# Mutating an antibody Fv against a VapC family toxin

The target was a bacterial VapC family toxin from a type II toxin-antitoxin system.

Target sequence: MNMRRFPKMHVFDANALIAWLRNEPGADEVRKLLLTSPICMAHAINYCEVFYDMIRVEGEEAAQKAMDDLQEVGVTYRDDMNITLCQTAGHIKAVFKRVSLADCFAMALAKQEGATLVTSDHHEFDPLVDKGICKIQFFR

Starting Fv, with each chain numbered sequentially: VH: EVQLQESGPGLVKPSQSLSLTCTVTGYTITNVVIRNWLRQLPGNKLEWMGYIKSKRMIDYNPSLKRRISITRDTSKNQFFLQLNSVTTEDTATYYCARIAFDGFKTDYYWGQGTSVTVSS VL: DIQMTQTTSSLSASLGDRVTISCRASQDIEDLLNWYQQKPDGTVKLLIYYASRLYSGVPSRFSGSGSGTDYSLTISNLDQDDIATYFCQQLDGLPSTFGGGTKLEIK

Folding the sequences together gives this model.
């Protein structure tokens, strides 16, 4: 099968990945996206956020297991850090002060790929929904 | 060129366990793989039984959840169905199916099907 | 569970005809719907995924349409090889469920 026609693509922020890993509210919606989306990815910075959150809550061994689980389930690790992506993230951060830099990179990656950003952070992202930057899907 | 073949006993007695193997051969995508078991009951009724994608991503049909187990052996490119405590209502043709993605293309193949009768 | 209804269980048509097979979901399934062909020997093949996307290797005379709760498979220029039973499947909800099938016969 060739996926040359507009495949569904999703970029996950750290909260979405953590919700799935820890079976928090909204985990079933993230699980459905992981199953039905042919292309799932997360920026390296958001992977880092999952890692340090898991260390803090459950320790180093659990954090490493979480990284392995994300890669096994098919969440592609994206370490894009070229000038263009950084400037896109920077423009988002400059205009939308409340959006964390990590989430600006997630959004920049989603924009670059034509993907939908999956998040639970209404406080950060509600103001951006209609700005045409990328599609945003709230899993809770 | 990708082929899936179900194998296992064609006759199982009530209250016993049904065990089936799906063997995948030929060139295939290995990046992201979803391995399904399905069955066709009398009257052409197709039923999704469950899938395994990863250690943490396995789902079963709630109607079977207490009796079903799906496992895999990726080194042999095989996956397995176990259905415990069978009754005559488990008489069906059983299919395995495999969805695989490499980021550019999707392969989706069904096995040929194997008939299983549950009878005394 | 999401119920999938194919109200037509059997359909008879002539070579060269165009037929449409309907499938209705009990709730919005957001285009997460596949169409399958099951030949008389039991062989099952995917035809359409995501409601309207043609699977690789499937002839273009097959097409899928619909949205929300109402979906259709259209087969144009019917061929003897199209004698089969056609099933829809929703992949939006757990458990995934199938329609009851539509058997196509050629007069």
């Amino acid at each position: 099968m060739n996926m040359r026609r507009f495949p569904k693509m999703h970029v996950f922020d750290a909260n979405a990945l953590i919700a799935w890993l820890r079976n928090e509210p909204g985990a079933d919606e993230v699980r459905k996206l992981l199953l039905t989306s042919p292309i799932c990815m997360a920026h390296a910075i958001n992977y880092c956020e999952v890692f340090y959150d898991m260390i803090r809550v459950e320790g180093e061994e659990a954090a490493q297991k979480a990284m392995d689980d994300l890669q096994e389930v098919g969440v592609t690790y994206r370490d894009d850090m070229n000038i263009t992506l950084c400037q896109t993230a920077g423009h988002i951060k400059a205009v939308f002060k409340r959006v964390s830099l990590a989430d600006c990179f997630a959004m920049a990656l989603a924009k670059q790929e034509g993907a939908t950003l999956v998040t639970s952070d209404h406080h950060e992202f509600d103001p951006l929904v209609d700005k045409g930057i990328c599609k945003i899907q709230f899993f809770r | 060129e990708v082929q899936l073949q179900e194998s296992g006993p064609g006759l199982v007695k009530p209250s016993q366990s049904l065990s089936l193997t799906c063997t995948v051969t030929g060139y295939t995508i290995t990046n992201v793989v979803i391995r399904n078991w399905l069955r066709q009951l009398p009257g052409n009724k197709l039923e999704w039984m469950g899938y395994i994608k990863s250690k943490r991503m396995i789902d079963y049909n709630p109607s079977l959840k207490r009796r079903i187990s799906i496992t895999r052996d990726t080194s042999k490119n095989q996956f397995f169905l176990q259905l415990n405590s069978v009754t005559t209502e488990d008489t069906a043709t059983y299919y395995c199916a495999r969805i695989a993605f490499d980021g550019f293309k999707t392969d989706y193949y069904w096995g040929q099907g194997t008939s299983v009768t549950v009878s005394s | 569970d999401i119920q999938m209804t194919q109200t037509t269980s059997s359909l008879s048509a002539s070579l060269g005809d165009r037929v449409t097979i309907s499938c209705r979901a009990s709730q919005d399934i957001e285009d997460l719907l596949n169409w399958y062909q099951q030949k008389p020997d039991g062989t099952v093949k995917l035809l359409i995924y995501y409601a309207s996307r043609l699977y690789s290797g499937v002839p273009s005379r097959f097409s899928g349409s619909g949205s929300g709760t109402d979906y259709s498979l259209t087969i144009s220029n019917l061929d003897q090889d199209d004698i089969a039973t056609y099933f829809c499947q929703q992949l939006d909800g757990l458990p995934s469920t199938f329609g009851g099938g539509t058997k196509l016969e050629i007069k």

All structures and binding effects were predicted by computation, not measured.

## 1. H:M57Y and L:L54M

The first variant carried H:M57Y and L:L54M (H: and L: mark the binder's heavy and light chains; target residues have no prefix). H:Met57, in CDR-H2, lay against the target's Arg31, Leu34, Leu35 and Val73, whereas L:Leu54 made no stable contact.

The variant was predicted to show far weaker binding than the starting design, which remained the template, the best design so far. No reliable binding mode emerged. A rigid tyrosine ring may have fitted poorly where flexible methionine lay, although the mutations were not tested separately.

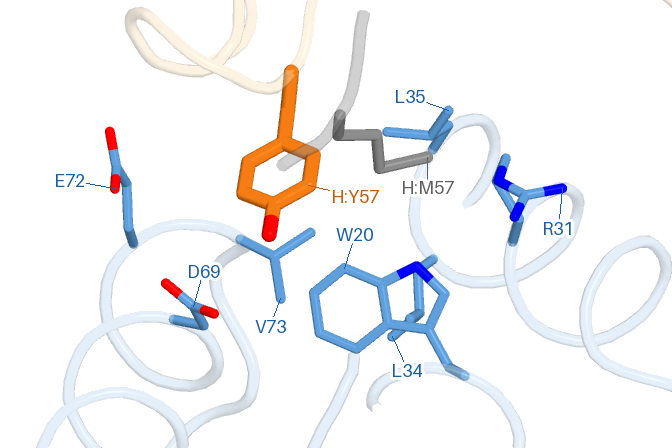
H:M57Y near Arg31, Leu34, Leu35 and Val73, with the old side chain gray, the new one orange and target residues blue. Here and below, any dashes link polar atoms that lie close in one sampled model; the discussion ignores those that don't recur across predictions.

## 2. H:Y51A and L:Y50K

H:Y51A and L:Y50K replaced two tyrosines. H:Tyr51 rested on Leu35, while L:Tyr50 lay against Lys8 and hydrogen-bonded to the Thr36 backbone.

By prediction, this variant bound much less strongly, and it was discarded. It could not be placed on the target with confidence. Alanine may have left Leu35 poorly covered, and lysine may have been repelled by Lys8; either or both could have been responsible.

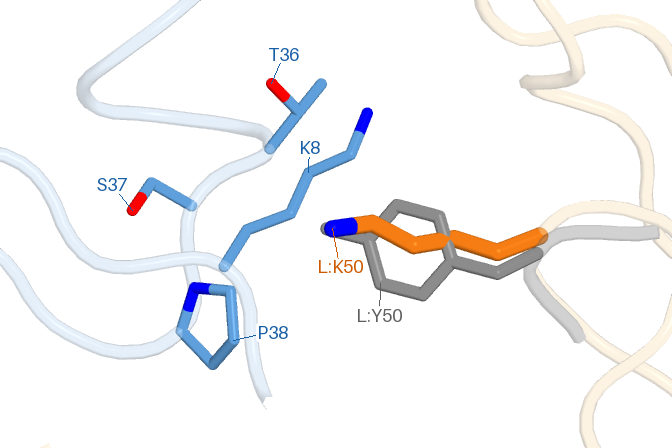
L:Y50K near Lys8, Thr36, Ser37 and Pro38, with the variant superimposed on the template's pose.

## 3. L:Y50R

L:Y50R changed only the CDR-L2 tyrosine that touched Lys8 and Thr36.

The modelled grip on the target loosened sharply, so the template was kept. Again, no dependable complex was obtained. Arginine removed the aromatic ring and put a positive charge beside a target loop already carrying Arg4, Arg5 and Lys8, a likely mismatch shared with the lysine tried before.

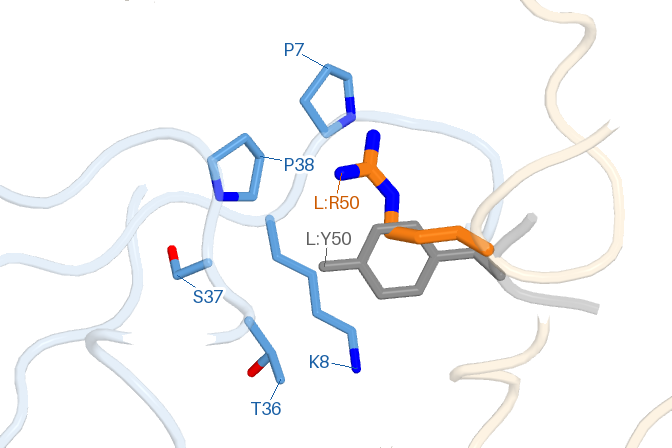
L:Y50R beside target residues Pro7, Lys8, Thr36 and Pro38.

## 4. H:R56Q and L:R53K

H:R56Q was paired with L:R53K. H:Arg56 lay against Trp20, Leu21 and Asp69, hydrogen-bonded to the Leu21 backbone and formed a salt bridge with Asp69, despite the nearby positive charge of Lys65. L:Arg53 hydrogen-bonded to the Phe6 backbone.

With both mutations installed, the Fv was expected to be a far inferior binder, and neither was retained. Its position on the target was uncertain. Glutamine is shorter than arginine and cannot form a salt bridge, which made H:R56Q a plausible but unproven cause.

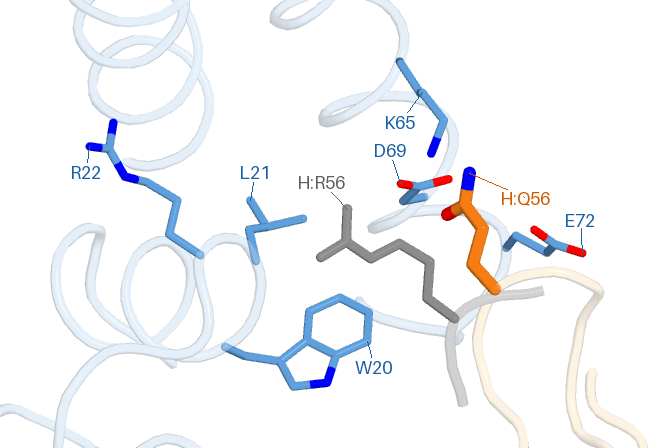
H:R56Q near Trp20, Leu21, Lys65 and Asp69, with the variant superimposed on the template's pose.

## 5. L:D92N

L:D92N neutralized a CDR-L3 aspartate that formed a salt bridge with Lys32.

The resulting complex was computed to be tighter, and this variant became the template. L:Asn92 still engaged Lys32, now through a hydrogen bond. A neutral amide costs less to strip of water than a carboxylate, which may have outweighed the lost charge attraction.

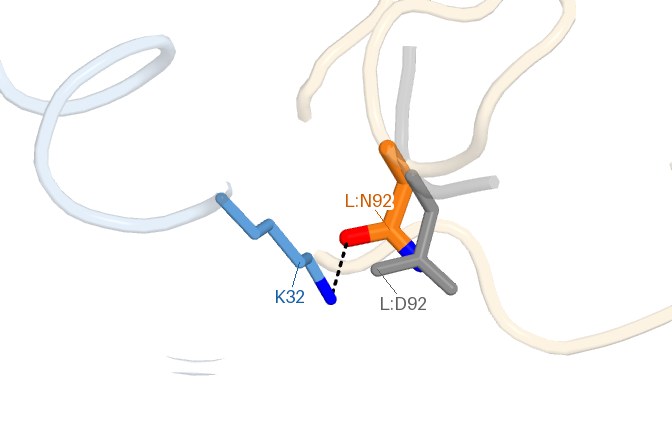
L:D92N beside the target's Lys32.

## 6. H:I58Q

H:I58Q replaced an isoleucine whose backbone hydrogen-bonded to Arg31.

Engineered into the template, the mutation greatly loosened predicted binding and was dropped. H:Gln58 made no persistent contact, and the backbone of H:Arg56 also lost a hydrogen bond to Arg31. Since glutamine offers the same backbone atoms, the isoleucine side chain probably acted indirectly, by holding CDR-H2 in shape.

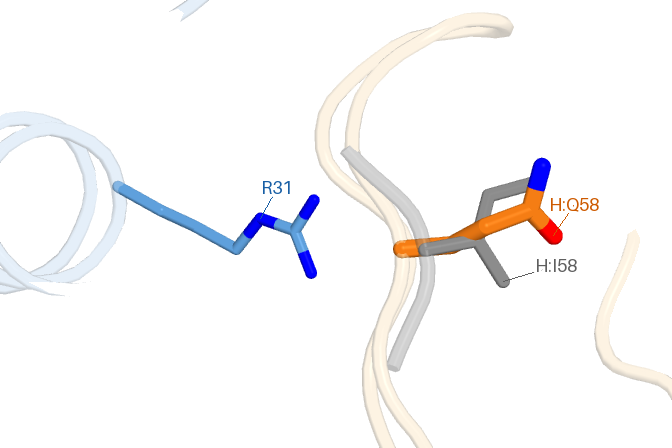
H:I58Q beside the target's Arg31.

## 7. H:K53F

H:K53F replaced a lysine that touched Val73 and hydrogen-bonded to the backbones of Leu34 and Val73.

The variant was predicted to bind about on par with the template and was not adopted. H:Phe53 settled against Leu35 and Val73, but H:Met57 lost contact with Val73. H:Arg56 lost its backbone bond to Arg31 and was no longer close to Lys65. The new hydrophobic packing apparently just balanced what was given up.

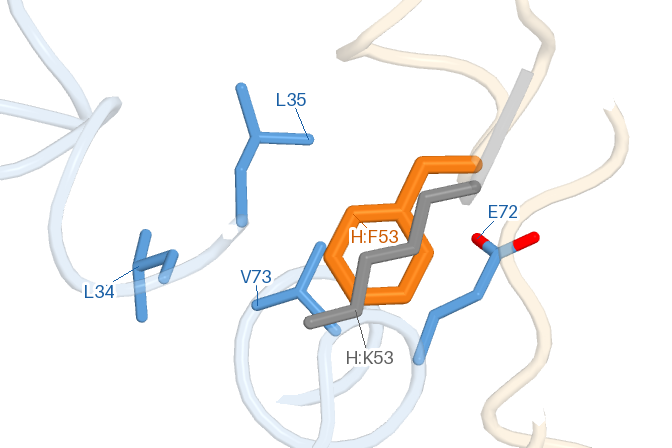
H:K53F among target residues Leu34, Leu35, Glu72 and Val73.

## 8. H:V32R

H:V32R put a long, charged side chain in CDR-H1, where valine only grazed Gly74.

This variant was expected to bind about as strongly as the template, which stayed unchanged. H:Arg32 hydrogen-bonded to Thr76 and to the backbones of Pro38, Cys40 and Gly74, and it leaned on Ile39. The cost of dehydrating and immobilizing arginine may have cancelled the value of these contacts.

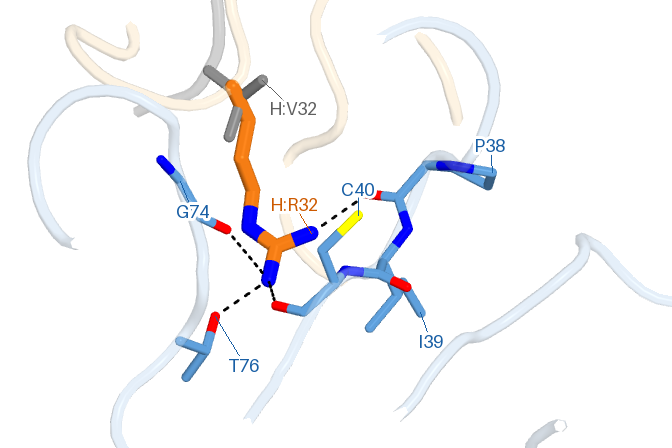
H:V32R with target residues Pro38, Ile39, Cys40, Gly74 and Thr76.

## 9. L:R53F

L:R53F replaced an arginine that, in the current template, hydrogen-bonded to the Arg5 backbone and lay against Phe6 and Pro7.

The computed grip on the target tightened, and L:R53F joined L:D92N in the template. L:Phe53 rested on Pro7, L:Tyr49 gained contact with the same proline, and the H:Lys55 backbone gained a hydrogen bond to Glu72. Aromatic rings pack well against proline, and removing a positive charge near Arg4 and Arg5 may also have helped in this template.

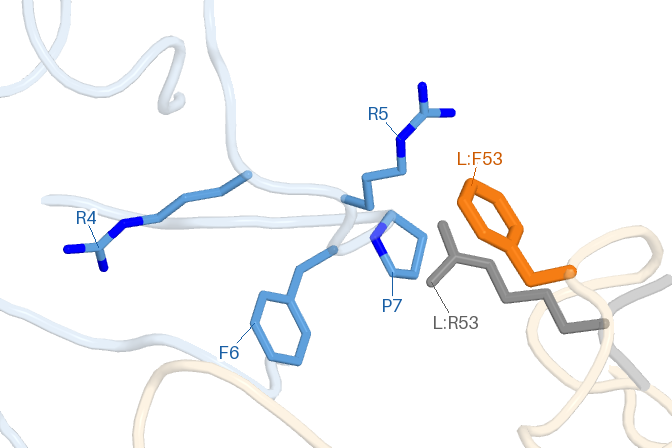
L:R53F beside target residues Arg4, Arg5, Phe6 and Pro7.

## 10. H:Y51M

H:Y51M exchanged the tyrosine on Leu35 for a flexible hydrophobic residue.

With methionine installed, the Fv was modelled as a much poorer binder and was set aside. H:Met51 still touched Leu35, and contacts appeared between H:Asp59 and Leu35, L:Tyr50 and Phe6, and L:Leu94 and Thr36. However, H:Lys55 lost its hold on Glu72, and the H:Arg56 backbone lost Arg31. The tyrosine ring probably braced CDR-H2 as well as covering Leu35, a reading consistent with the alanine in variant 2.

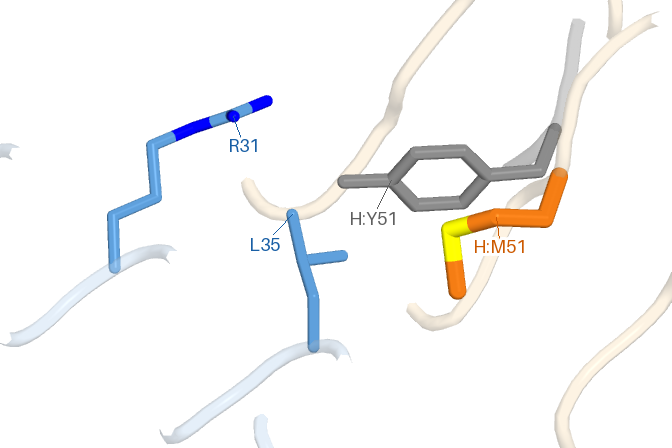
H:Y51M near the target's Arg31 and Leu35.

## 11. L:L32W

L:L32W enlarged a CDR-L1 leucine that sat against Thr36.

The complex bearing tryptophan was predicted to be looser, so leucine stayed. L:Trp32 reached both Lys8 and Thr36, and hydrogen bonds formed from L:Tyr50 to Lys8 and from the L:Asn92 backbone to Lys32. Meanwhile, L:Glu30 lost its salt bridge with Lys32, and L:Tyr50 its bond to the Thr36 backbone. The bulky ring seemed to push its neighbors into less favorable pairings.

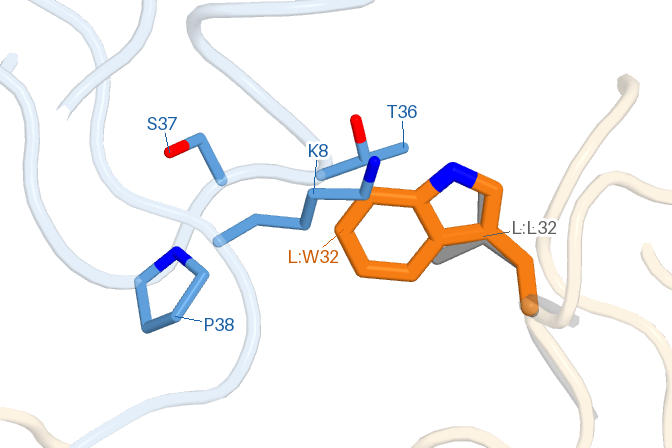
L:L32W beside target residues Lys8, Thr36, Ser37 and Pro38.

## 12. H:K53F and H:F101K

H:K53F was tried again, now with H:F101K. H:Lys53 hydrogen-bonded to the backbones of Leu34 and Val73, while H:Phe101, in CDR-H3, lay on Pro38.

Engineered into the template, the pair tightened predicted binding, and both were carried forward. H:Phe53 covered Leu35 and Val73, and H:Lys101 hydrogen-bonded to the backbones of Leu34 and Ser37. H:Val32 gained contact with Val73 and L:Phe53 with Arg5 and Phe6, although L:Tyr49 left Pro7.

Lysine suits the exposed carbonyls at the end of a helix, and H:Lys101 may have taken over that role at Leu34 from H:Lys53. H:K53F alone had been neutral in an earlier template, but H:F101K was never tested alone, so the gain could be assigned only to the pair.

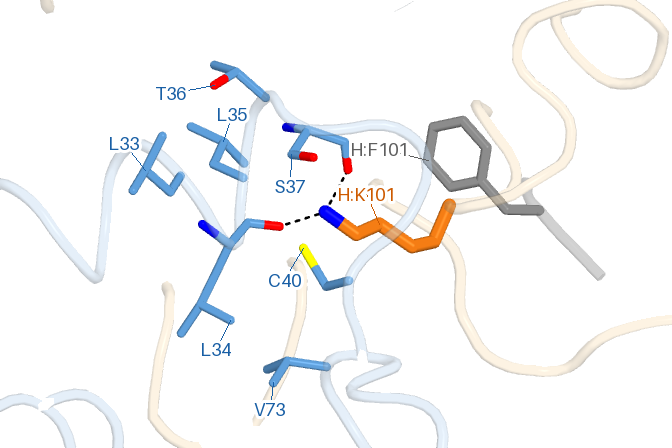
H:F101K near Leu34, Leu35, Thr36 and Ser37, with the previous binder superimposed on the new pose.

## 13. H:D59N

H:D59N neutralized the aspartate that formed a salt bridge with Arg31.

The variant was expected to show weaker binding than the template and was not kept. H:Asn59 scarcely reached Arg31, the backbones of H:Arg56 and H:Ile58 lost their bonds to it, and H:Met57 left Leu34. H:Lys101 gained a bond to the Leu35 backbone. The carboxylate probably held Arg31 in place for the rest of the loop. Unlike L:D92N, this amide substitution did not preserve a hydrogen bond to its partner.

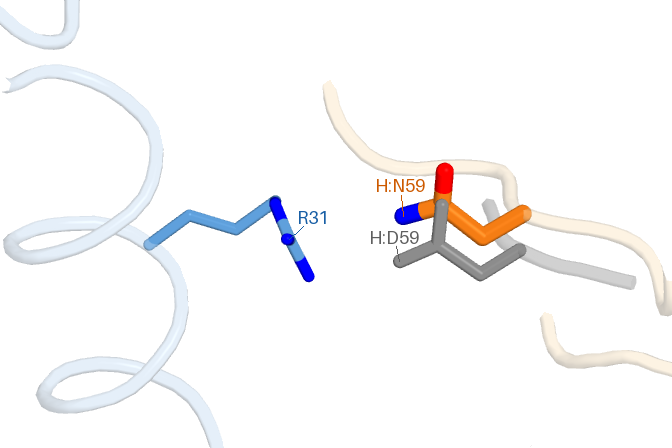
H:D59N beside the target's Arg31.

## 14. H:R56Q and H:K101L

H:R56Q was combined with H:K101L. The arginine engaged Trp20, Leu21, Asp69 and, through its backbone, Arg31; the lysine bonded to the backbones of Leu34 and Ser37.

In the prediction, this variant bound far less strongly, and the template stood. H:Gln56 kept the backbone bond to Arg31 but lost Trp20 and Leu21, and offered Asp69 only a hydrogen bond. H:Leu101, whose side chain cannot donate hydrogen bonds, found no lasting contact. Both changes may have contributed, and as in variant 4, the effect of H:R56Q was not isolated.

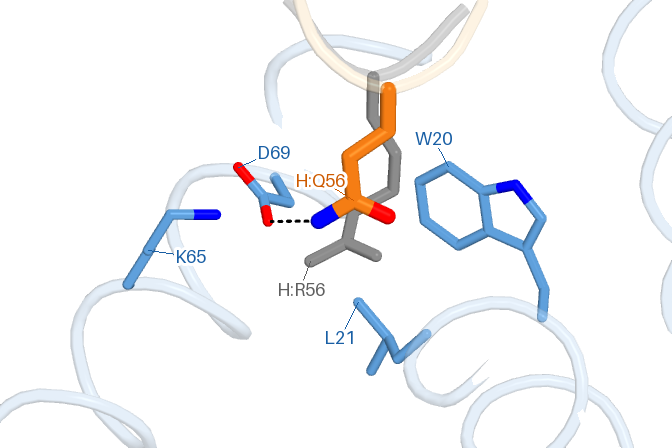
H:R56Q among target residues Trp20, Leu21, Lys65 and Asp69.

## 15. H:S54F

H:S54F placed a large ring where a small serine touched Glu72.

The predicted grip loosened greatly, and serine was retained. H:Phe54 contacted Trp20, Asp69 and Glu72, and H:Lys101 gained Leu35. Yet H:Arg56 lost its bond to the Leu21 backbone, the H:Lys55 backbone lost Glu72, and H:Val32 left Val73. The ring probably crowded the site used by H:Arg56 and screened acidic side chains from water.

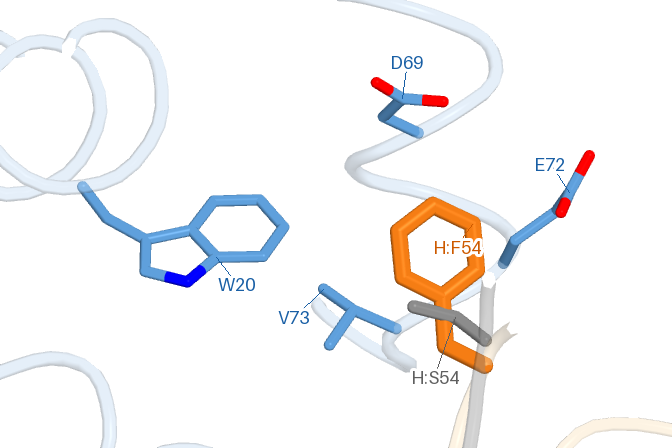
H:S54F near target residues Trp20, Asp69, Glu72 and Val73.

## 16. H:D102N and L:F53R

H:D102N altered an aspartate that merely brushed Pro38, while L:F53R restored arginine where phenylalanine lay against Arg5, Phe6 and Pro7.

With both installed, the Fv was predicted to be a roughly equivalent binder, and the template was left as it was. H:Asn102 had no consistent contact, and L:Arg53 touched only Pro7. H:Phe104 gained Met9 and Ile39, while backbone bonds from H:Lys55 to Glu72 and from H:Arg56 and H:Ile58 to Arg31 disappeared. Given variant 9, H:D102N may have offset a cost of the reversion, or phenylalanine may have mattered less in this template; the contacts did not settle which.

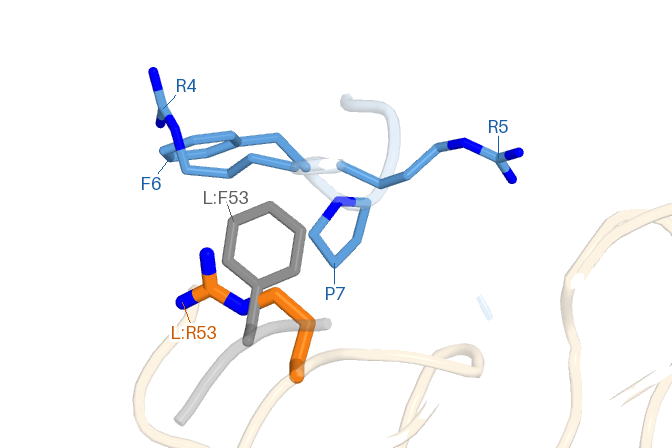
L:F53R beside target residues Arg4, Arg5, Phe6 and Pro7.

## The final design and the target's preferences

The best design was variant 12, carrying H:K53F, H:F101K, L:R53F and L:D92N. Its interface was modelled with confidence, and its predicted binding was far stronger than that of the starting Fv.

Final sequence: VH: EVQLQESGPGLVKPSQSLSLTCTVTGYTITNVVIRNWLRQLPGNKLEWMGYIFSKRMIDYNPSLKRRISITRDTSKNQFFLQLNSVTTEDTATYYCARIAKDGFKTDYYWGQGTSVTVSS VL: DIQMTQTTSSLSASLGDRVTISCRASQDIEDLLNWYQQKPDGTVKLLIYYASFLYSGVPSRFSGSGSGTDYSLTISNLDQDDIATYFCQQLNGLPSTFGGGTKLEIK

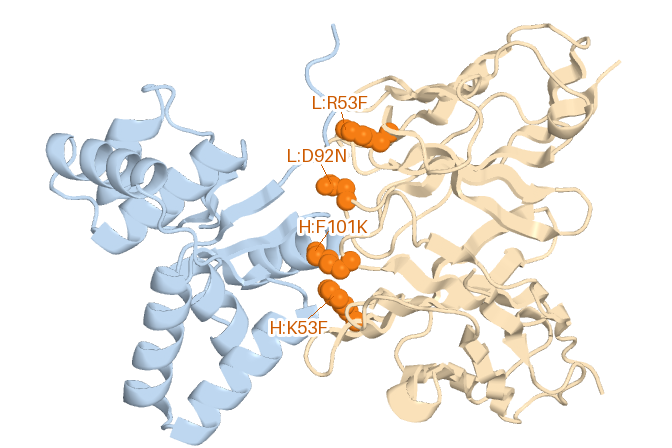
The whole final complex, with the target pale blue, the binder pale orange and side chains that differ from the start as orange spheres.

The predictions favored an interface built around CDR-H2. Aromatic H:Tyr51 and flexible H:Met57, joined by H:Ile34 and H:Phe53, covered the hydrophobic patch of Leu34, Leu35 and Val73. Complementary charges bordered it: H:Arg56 at Asp69, H:Asp59 at Arg31 and framework H:Arg72 at Glu72. The loop fared best with small H:Ser54 and branched H:Ile58, and H:Phe53 was favored when paired with H:Lys101, a hydrogen-bond donor to the target backbone.

On the light chain, the predictions preferred aromatic L:Tyr50 and, less firmly, L:Phe53 against the basic loop from Arg4 to Lys8. They also favored moderately sized L:Leu32 on Thr36, and neutral L:Asn92 alongside acidic L:Glu30 at Lys32.

They argued against a positive charge in place of L:Tyr50, bulky rings in place of H:Ser54 or L:Leu32, neutralizing H:Asp59, and replacing the residues that appeared to support CDR-H2. Added contacts alone did not ensure better predicted binding, especially when they displaced existing polar interactions.